A nanobody against a bacterial nuclease

The target was a nuclease sequence from a Gammaproteobacteria bacterium: MLAKSIYKIEAVKNIYSGDDLILLLDLGHDGLYRLTRCRLVGVDAPSTFNNDNEEAINLKNFVSKALNSSSDAYVEVSSYLNNSWLVTLYTKDKETQAYISLNQVLINNGYVFNKRPR

The starting binder was a nanobody: QVQLQESGGGLVQAGGSLRLSCAASGIDTSYYAMAWYRQTPGKQRERIAIINVAGYTRYVDSVKGRFTISRDDAKNTMYLQMNSLIPEDTAVYYCNLLDTRGYGGVDFWGRGTQVTVSS

Folding the sequences together gives this model.
Amino acid sequence: MLAKSIYKIEAVKNIYSGDDLILLLDLGHDGLYRLTRCRLVGVDAPSTFNNDNEEAINLKNFVSKALNSSSDAYVEVSSYLNNSWLVTLYTKDKETQAYISLNQVLINNGYVFNKRPR
Amino acid sequence: QVQLQESGGGLVQAGGSLRLSCAASGIDTSYYAMAWYRQTPGKQRERIAIINVAGYTRYVDSVKGRFTISRDDAKNTMYLQMNSLIPEDTAVYYCNLLDTRGYGGVDFWGRGTQVTVSS
């Protein structure tokens, strides 16, 4: 039996940083939803806790805007960990109609492990 | 179709200022880092300023402190404020969106905008 790994994002409940969110996921079983803490796989975003800075806030706001501007967003799960799911987050570019990996956008912008002196 | 159009160049005396604009269409600029390049005849095109999706900026040393890159994604537009211009800043200036080919885009350059700084 193949495990389901792709879930539509029903709502964004919280964004803690550019790579740490709480999402309401549609599990695809007649109104079965899961409030899920998600971490973006491969992404190392600056923290907004105790070191709250403009870059960290702006990146959080970028992710928020991307999710709010897309009518069709979903996650693909890489790992179902105890405290969070490791996911790839996809939104749609409204101009091109292409799905964009927000993980890859952040990676392309330098938010990867061991590459962060900013 | 993605199109980029630079504007705001011209002739200016040394010590003067110019503001360049780059208007994009056919793409949502908010997903991309954006950059300004310049090129003088016979030399390679040089990336001089970059601004990422979170507003973090980097500059080459020759323009740091004099040039300021900014973005307004609501208008799909990027700017370069150029202060304290020197004759060595004379070049054609281009804008580009980074990593568009990774999302099915093409590497597209407009005509650029000429900046000429007289002594």
């Amino acid at each position: 039996m193949l495990a389901k790994s792709i879930y539509k994002i029903e709502a964004v409940k919280n964004i803690y940083s550019g790579d740490d969110l709480i999402l309401l996921l549609d599990l695809g079983h007649d109104g079965l939803y899961r409030l899920t803490r998600c971490r973006l796989v491969g992404v190392d975003a600056p923290s907004t806790f105790n070191n709250d800075n403009e870059e960290a806030i702006n990146l959080k706001n970028f992710v928020s805007k991307a999710l709010n501007s897309s009518s069709d967003a979903y996650v693909e799960v890489s790992s179902y960990l105890n405290n969070s799911w490791l996911v790839t987050l996809y939104t749609k570019d409204k101009e091109t109609q292409a799905y964009i990996s927000l993980n890859q956008v952040l990676i392309n912008n330098g938010y990867v492990f061991n590459k962060r002196p900013r | 179709q993605v199109q980029l159009q630079e504007s705001g160049g011209g002739l200016v005396q040394a010590g003067g200022s110019l503001r360049l604009s780059c208007a994009a269409s056919g793409i949502d600029t908010s997903y991309y880092a954006m950059a300004w390049y310049r090129q003088t005849p016979g030399k390679q095109r040089e990336r001089i300023a970059i601004i990422n999706v979170a507003g973090y900026t980097r500059y080459v040393d020759s323009v740091k402190g004099r040039f300021t890159i900014s973005r307004d994604d609501a208008k799909n537009t990027m700017y370069l404020q150029m202060n304290s211009l020197i004759p060595e800043d004379t070049a054609v200036y281009y804008c580009n969106l980074l990593d568009t080919r990774g999302y099915g885009g093409v590497d597209f350059w407009g005509r650029g905008t000429q900046v000429t700084v007289s002594s």

The site comprised two helical stretches of the target, Glu55 to Ala66 and Leu102 to Asn109, flanked by strand and loop residues including Asp93, Ile100, Tyr111 and Arg118. Numbering is sequential along each chain, not by an antibody scheme. None of these binders was made or assayed; all structures and binding effects were computed. Each variant was compared with its parent, the best design so far.

1. I27D and V53I came together. Binder Ile27, in CDR1, grazed target Asp93 and Glu95; Val53, in CDR2, packed against target Phe62 and Asn109, with a backbone hydrogen bond to the latter. When both were introduced, predicted binding improved, and both were kept. Ile53 additionally reached target Leu59, while Asp27 sat near the like-charged Glu95. Better hydrophobic packing was a plausible cause, but neither substitution was isolated.

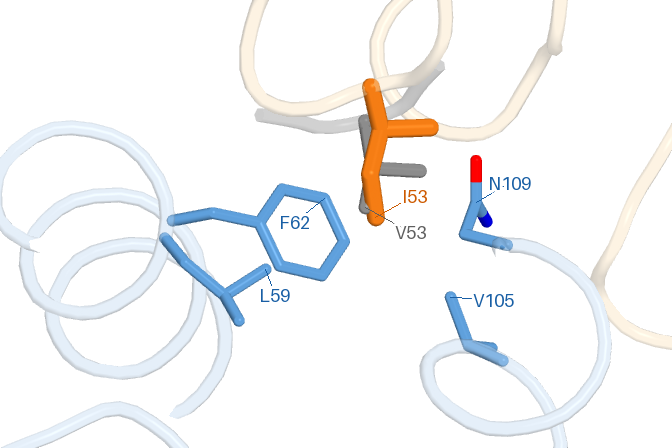
V53I beside target Leu59, Phe62, Val105 and Asn109, with the old side chain gray, the new one orange and target residues blue. Each close-up shows one of several predicted models, with close polar atoms joined by dashes; the description keeps to bonds found in a majority of the models.

2. S30I replaced a CDR1 serine that barely reached target Phe62. This variant was a stronger predicted binder and became the parent. Ile30 also only brushed Phe62, so the contacts did not explain the gain.

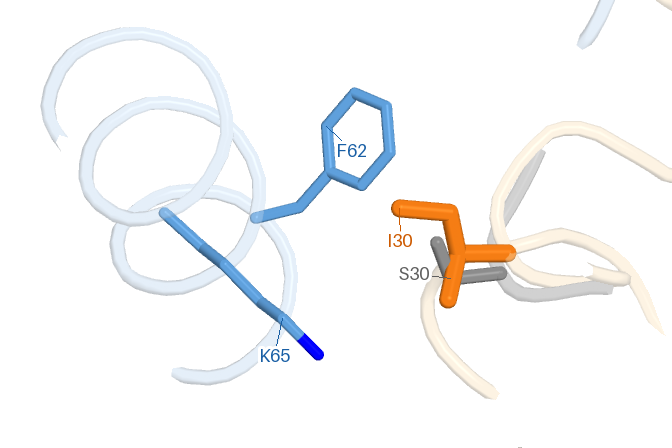
S30I with target Phe62 and Lys65.

3. N52S shortened a CDR2 asparagine that packed on target Asn109 and hydrogen-bonded to its backbone and to target Tyr111. Modelling suggested much poorer binding. No reliable pose emerged; serine was probably too short to bridge both partners.

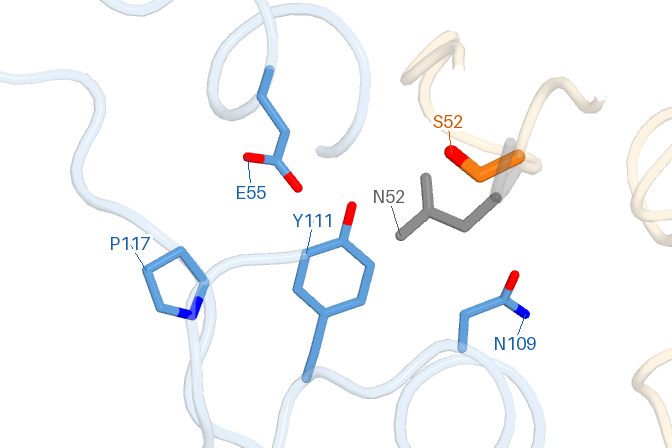
N52S with target Glu55, Asn109, Tyr111 and Pro117.

4. G102P replaced a CDR3 glycine whose backbone hydrogen-bonded to target Asn108. With proline introduced, predicted binding improved, and the substitution was carried forward. Pro102 gave up that bond but packed against target Gln104, while binder Ile30 and Tyr103 gained packing on target Phe62 and Ile100, respectively. Replacing flexible glycine may have steadied the loop.

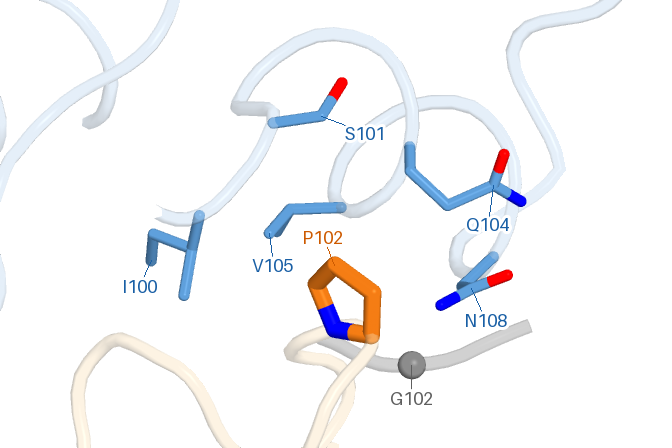
G102P with target Ile100, Ser101, Gln104, Val105 and Asn108.

5. D28S changed a CDR1 aspartate with no consistent target contact. The variant was predicted to bind about as well as the parent, which was retained. Ser28 only skimmed target Glu95, consistent with a peripheral position.

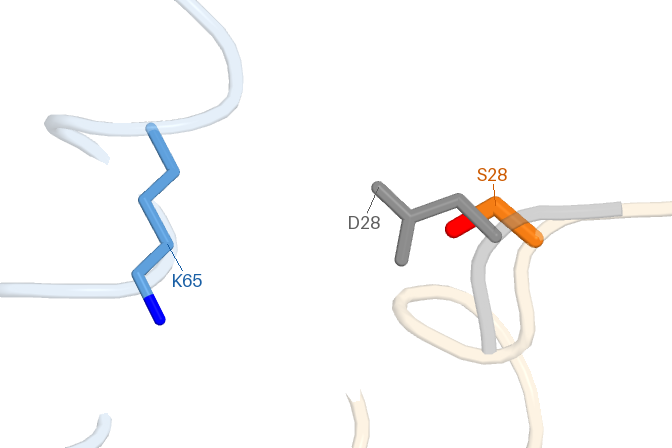
D28S with target Lys65.

6. I53S replaced the binder isoleucine lying against target Leu59, Phe62 and Asn109. The calculation suggested far poorer binding. The variant found no dependable pose, probably because a small polar side chain left the hydrophobic patch uncovered.

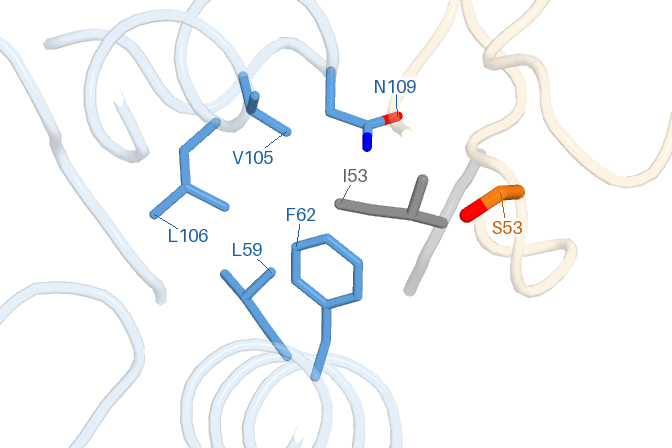
I53S with target Leu59, Phe62, Val105, Leu106 and Asn109.

7. D28S returned, paired with Y103D. Binder Asp28 had no lasting contact, while Tyr103, in CDR3, rested on target Ala98 and Ile100. When the pair was introduced, predicted binding weakened sharply. Ser28 grazed target Glu95 and Asp103 held no contact; binder Ile30 lost target Phe62, and binder Thr100 lost target Asn109. Since D28S alone had been neutral, suspicion fell on Y103D or the combination.

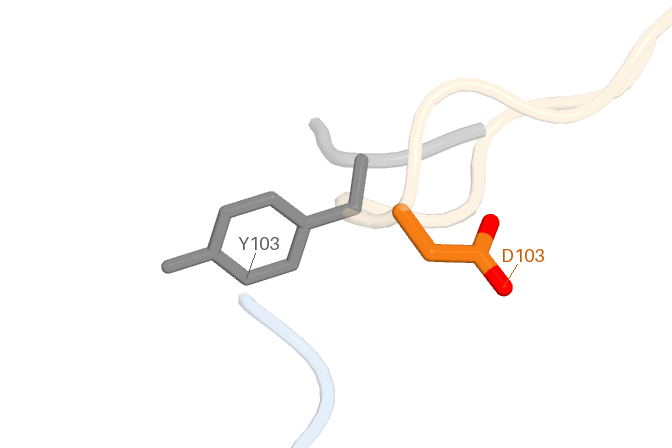
Y103D, with the old binder laid onto the new pose and no target residue near enough to draw.

8. P102F exchanged the binder proline on target Gln104 for an aromatic residue. The variant was essentially no different in predicted binding, so proline stayed. Phe102 restored the backbone hydrogen bond to target Asn108, and binder Thr100 gained packing on target Val105 and Asn108, but the contacts acquired with proline disappeared. These changes may have balanced out.

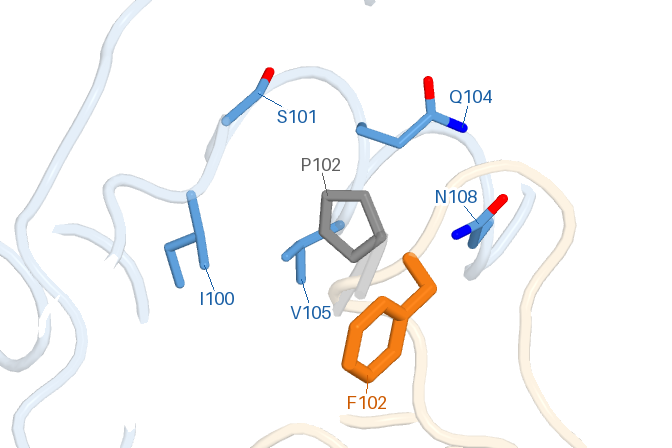
P102F with target Ile100, Ser101, Gln104, Val105 and Asn108.

9. A54I was combined with Y103H. Binder Ala54, in CDR2, packed against target Asn58, Leu59 and Tyr111, its backbone hydrogen-bonding to Asn58; Tyr103 lay on target Ala98 and Ile100. Modelling suggested much poorer binding. No convincing pose remained. Isoleucine may have crowded the helix, although the two effects could not be separated.

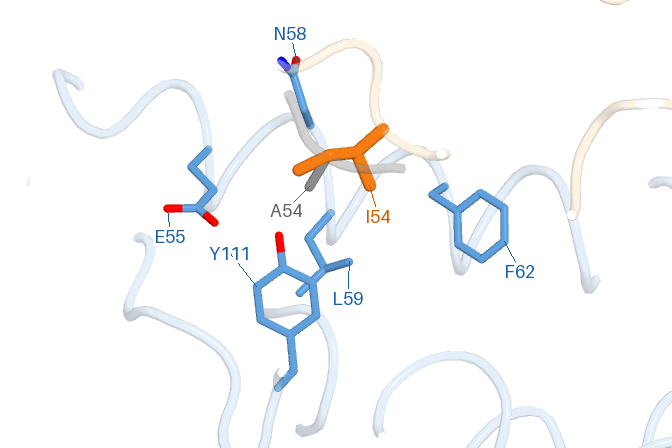
A54I with target Glu55, Asn58, Leu59, Phe62 and Tyr111.

10. T100A trimmed a CDR3 threonine that packed against and hydrogen-bonded to target Asn109, while its backbone bonded to target Asn108. With alanine introduced, predicted binding weakened greatly. The complex had no trustworthy pose, suggesting that the threonine hydroxyl helped anchor the loop.

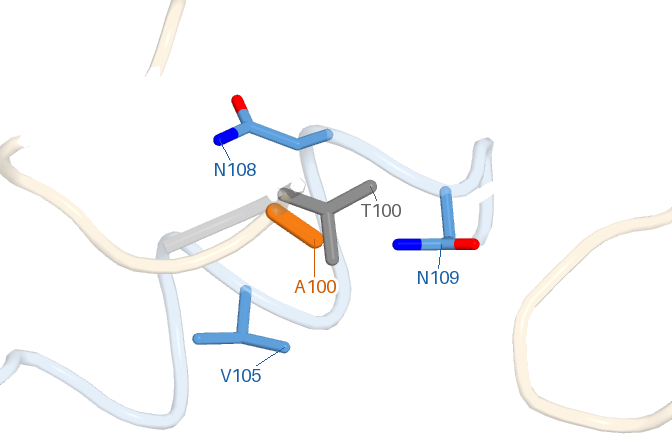
T100A with target Val105, Asn108 and Asn109.

11. I30F enlarged the binder isoleucine that by then packed on target Phe62 and Lys65. This variant was a stronger predicted binder and became the parent. Phe30 kept both contacts and added target Ala66, its broad ring presumably covering more of the helix surface.

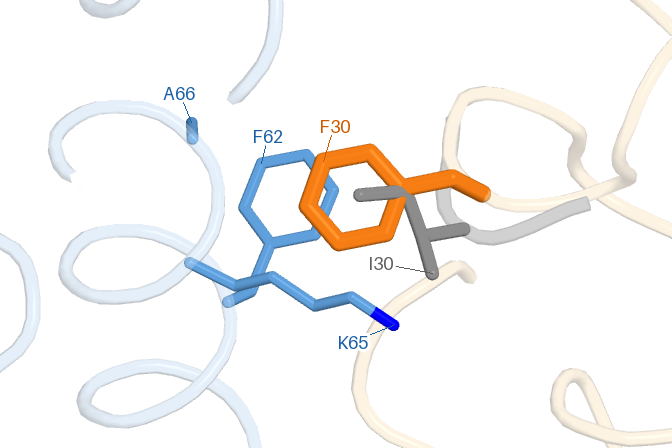
I30F with target Phe62, Lys65 and Ala66.

12. Y31V removed a CDR1 ring that lay against target Phe62, Ile100 and Val105. The calculation suggested far poorer binding. No pose could be assigned with confidence; valine was probably too small to span these hydrophobic residues.

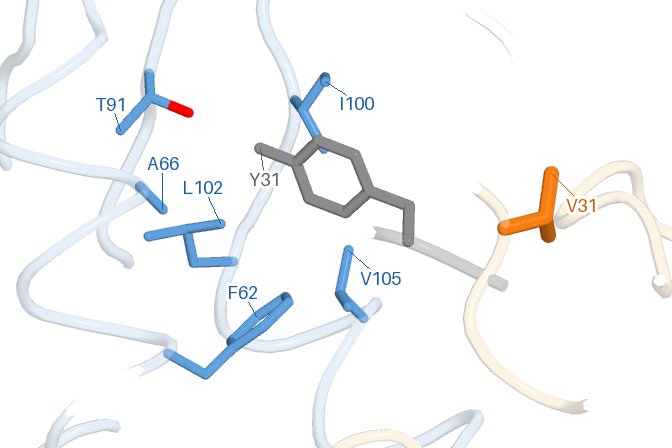
Y31V, laid onto the earlier design's pose, with target Phe62, Ala66, Thr91, Ile100, Leu102 and Val105.

13. Y103D was next made alone, in a parent whose Tyr103 packed only against target Thr96. When it was introduced, predicted binding was essentially unchanged, and tyrosine stayed. Asp103 again held no steady contact. The contrast with variant 7 suggested that the cost depended on context, either the accompanying D28S or whether the ring had been covering target Ile100.

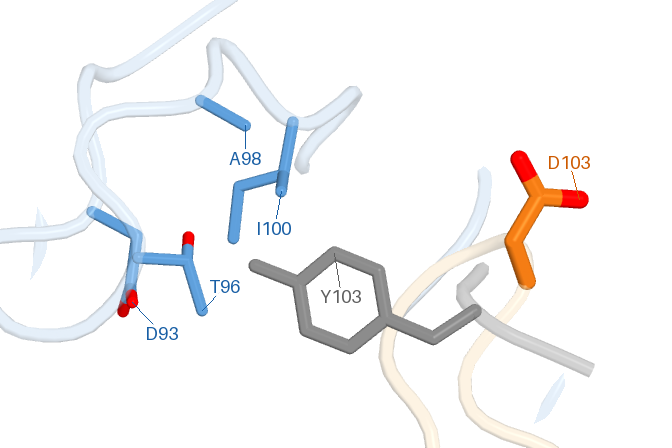
Y103D with target Asp93, Thr96, Ala98 and Ile100.

14. D27G and Y56I came together. Binder Asp27 sat near target Glu95; Tyr56, in CDR2, packed against target Glu55, Pro117 and Arg118 and hydrogen-bonded to the Pro117 backbone. The variant was a much weaker predicted binder. Gly27 made no stable contact, and Ile56 kept only Glu55. Losing the tyrosine's reach seemed the likelier cause, though neither substitution was tried alone.

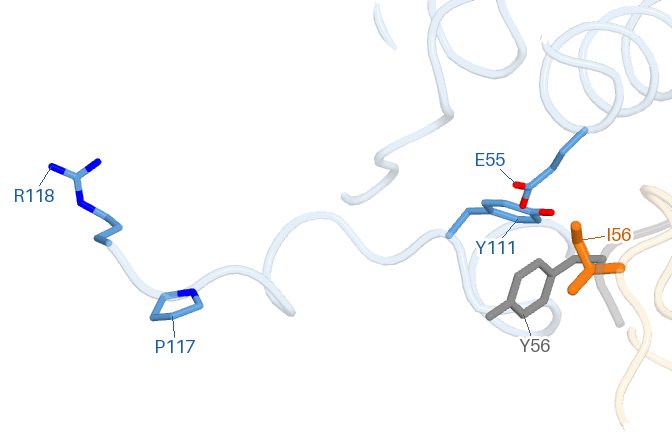
Y56I with target Glu55, Tyr111, Pro117 and Arg118.

15. T100P replaced the binder threonine that hydrogen-bonded to target Asn108 and Asn109. Modelling suggested much poorer binding. The pose shifted: Pro100 packed against target Ile100 and Val105, while binder Ala54 and Tyr56 lost packing. Like alanine, proline lacks a hydroxyl, again pointing to a polar anchor here.

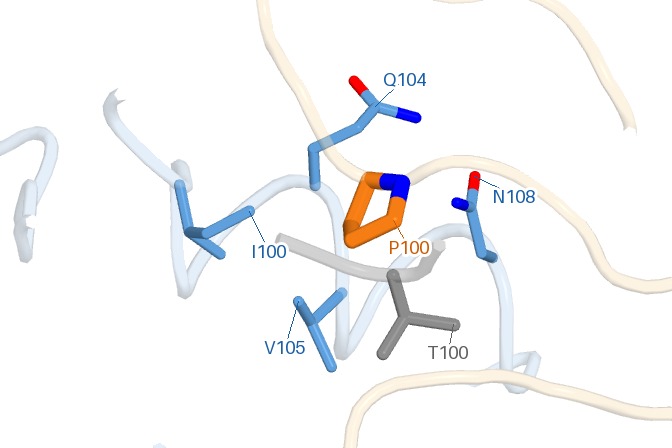
T100P, with the old binder laid onto the new pose, beside target Ile100, Gln104, Val105 and Asn108.

16. I53M altered the binder isoleucine that packed on target Leu59, Phe62 and Asn109, with a backbone bond to Asn109. With methionine introduced, predicted binding weakened greatly. Met53 lost Leu59 and the hydrogen bond, and neighbouring binder Asn52 lost its hold on Asn109. Hydrophobicity alone was apparently insufficient; a compact, branched shape seemed to matter.

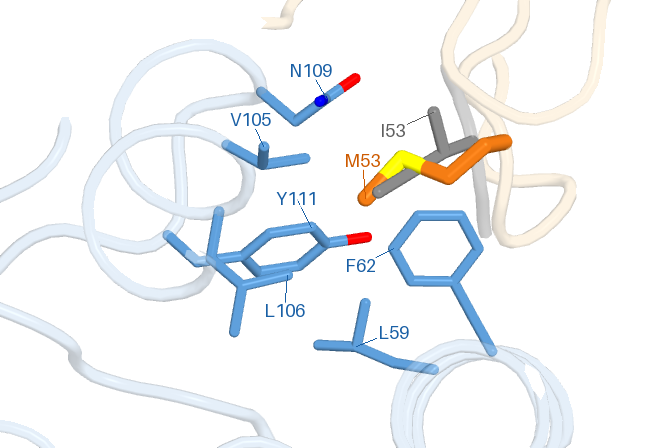
I53M with target Leu59, Phe62, Val105, Leu106, Asn109 and Tyr111.

17. A54D put a charge in place of the binder alanine that touched target Leu59 and Asn58 and bonded to the latter through its backbone. The variant was a far weaker predicted binder. It had no reliable pose. As isoleucine may have been, aspartate was probably too large, and its charge could also have clashed with target Glu55.

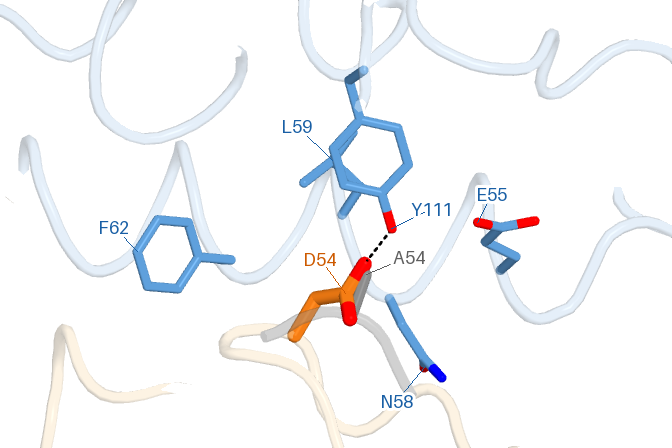
A54D with target Glu55, Asn58, Leu59, Phe62 and Tyr111.

18. D27N neutralized the binder aspartate near target Glu95. The calculation suggested essentially unchanged binding, and the parent was retained. Asn27 replaced the like-charge pairing with a hydrogen bond to Glu95, so this edge interaction apparently counted for little.

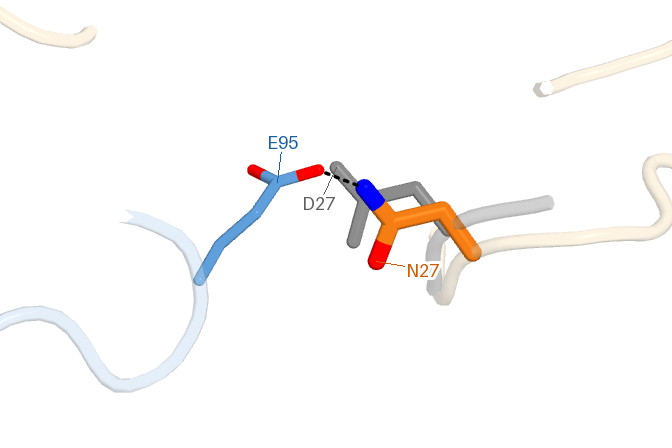
D27N with target Glu95.

The best design overall was variant 11, carrying I27D, S30F, V53I and G102P. It had a confidently modelled interface and was predicted to bind far better than the starting nanobody: QVQLQESGGGLVQAGGSLRLSCAASGDDTFYYAMAWYRQTPGKQRERIAIINIAGYTRYVDSVKGRFTISRDDAKNTMYLQMNSLIPEDTAVYYCNLLDTRPYGGVDFWGRGTQVTVSS

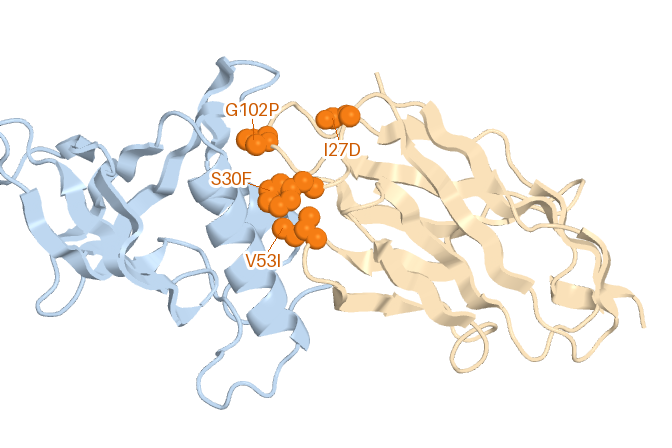
The whole final complex, with the target pale blue, the binder pale orange and side chains that differ from the start as orange spheres.

The predictions favored a binder that surrounded target Phe62 with well-fitted hydrophobic side chains: aromatic rings at binder positions 30 and 31, and branched isoleucine at 53. They also favored polar anchors on target Asn108, Asn109 and Tyr111, supplied by binder Asn52 and Thr100. Small alanine suited binder position 54 and tyrosine suited 56, although the evidence at 56 came only from a paired substitution. Proline or phenylalanine served at binder position 102, while 27 and 28 tolerated conservative changes and 103 depended on context. Binder Arg101 formed a salt bridge with target Asp93, and binder Arg58 packed on target Arg118, but neither was varied.

The changes to avoid, according to the predictions, were shrinking binder residues 31, 52 or 53, putting methionine at 53, removing the hydroxyl at 100, and placing acidic or, less certainly, bulky side chains at 54.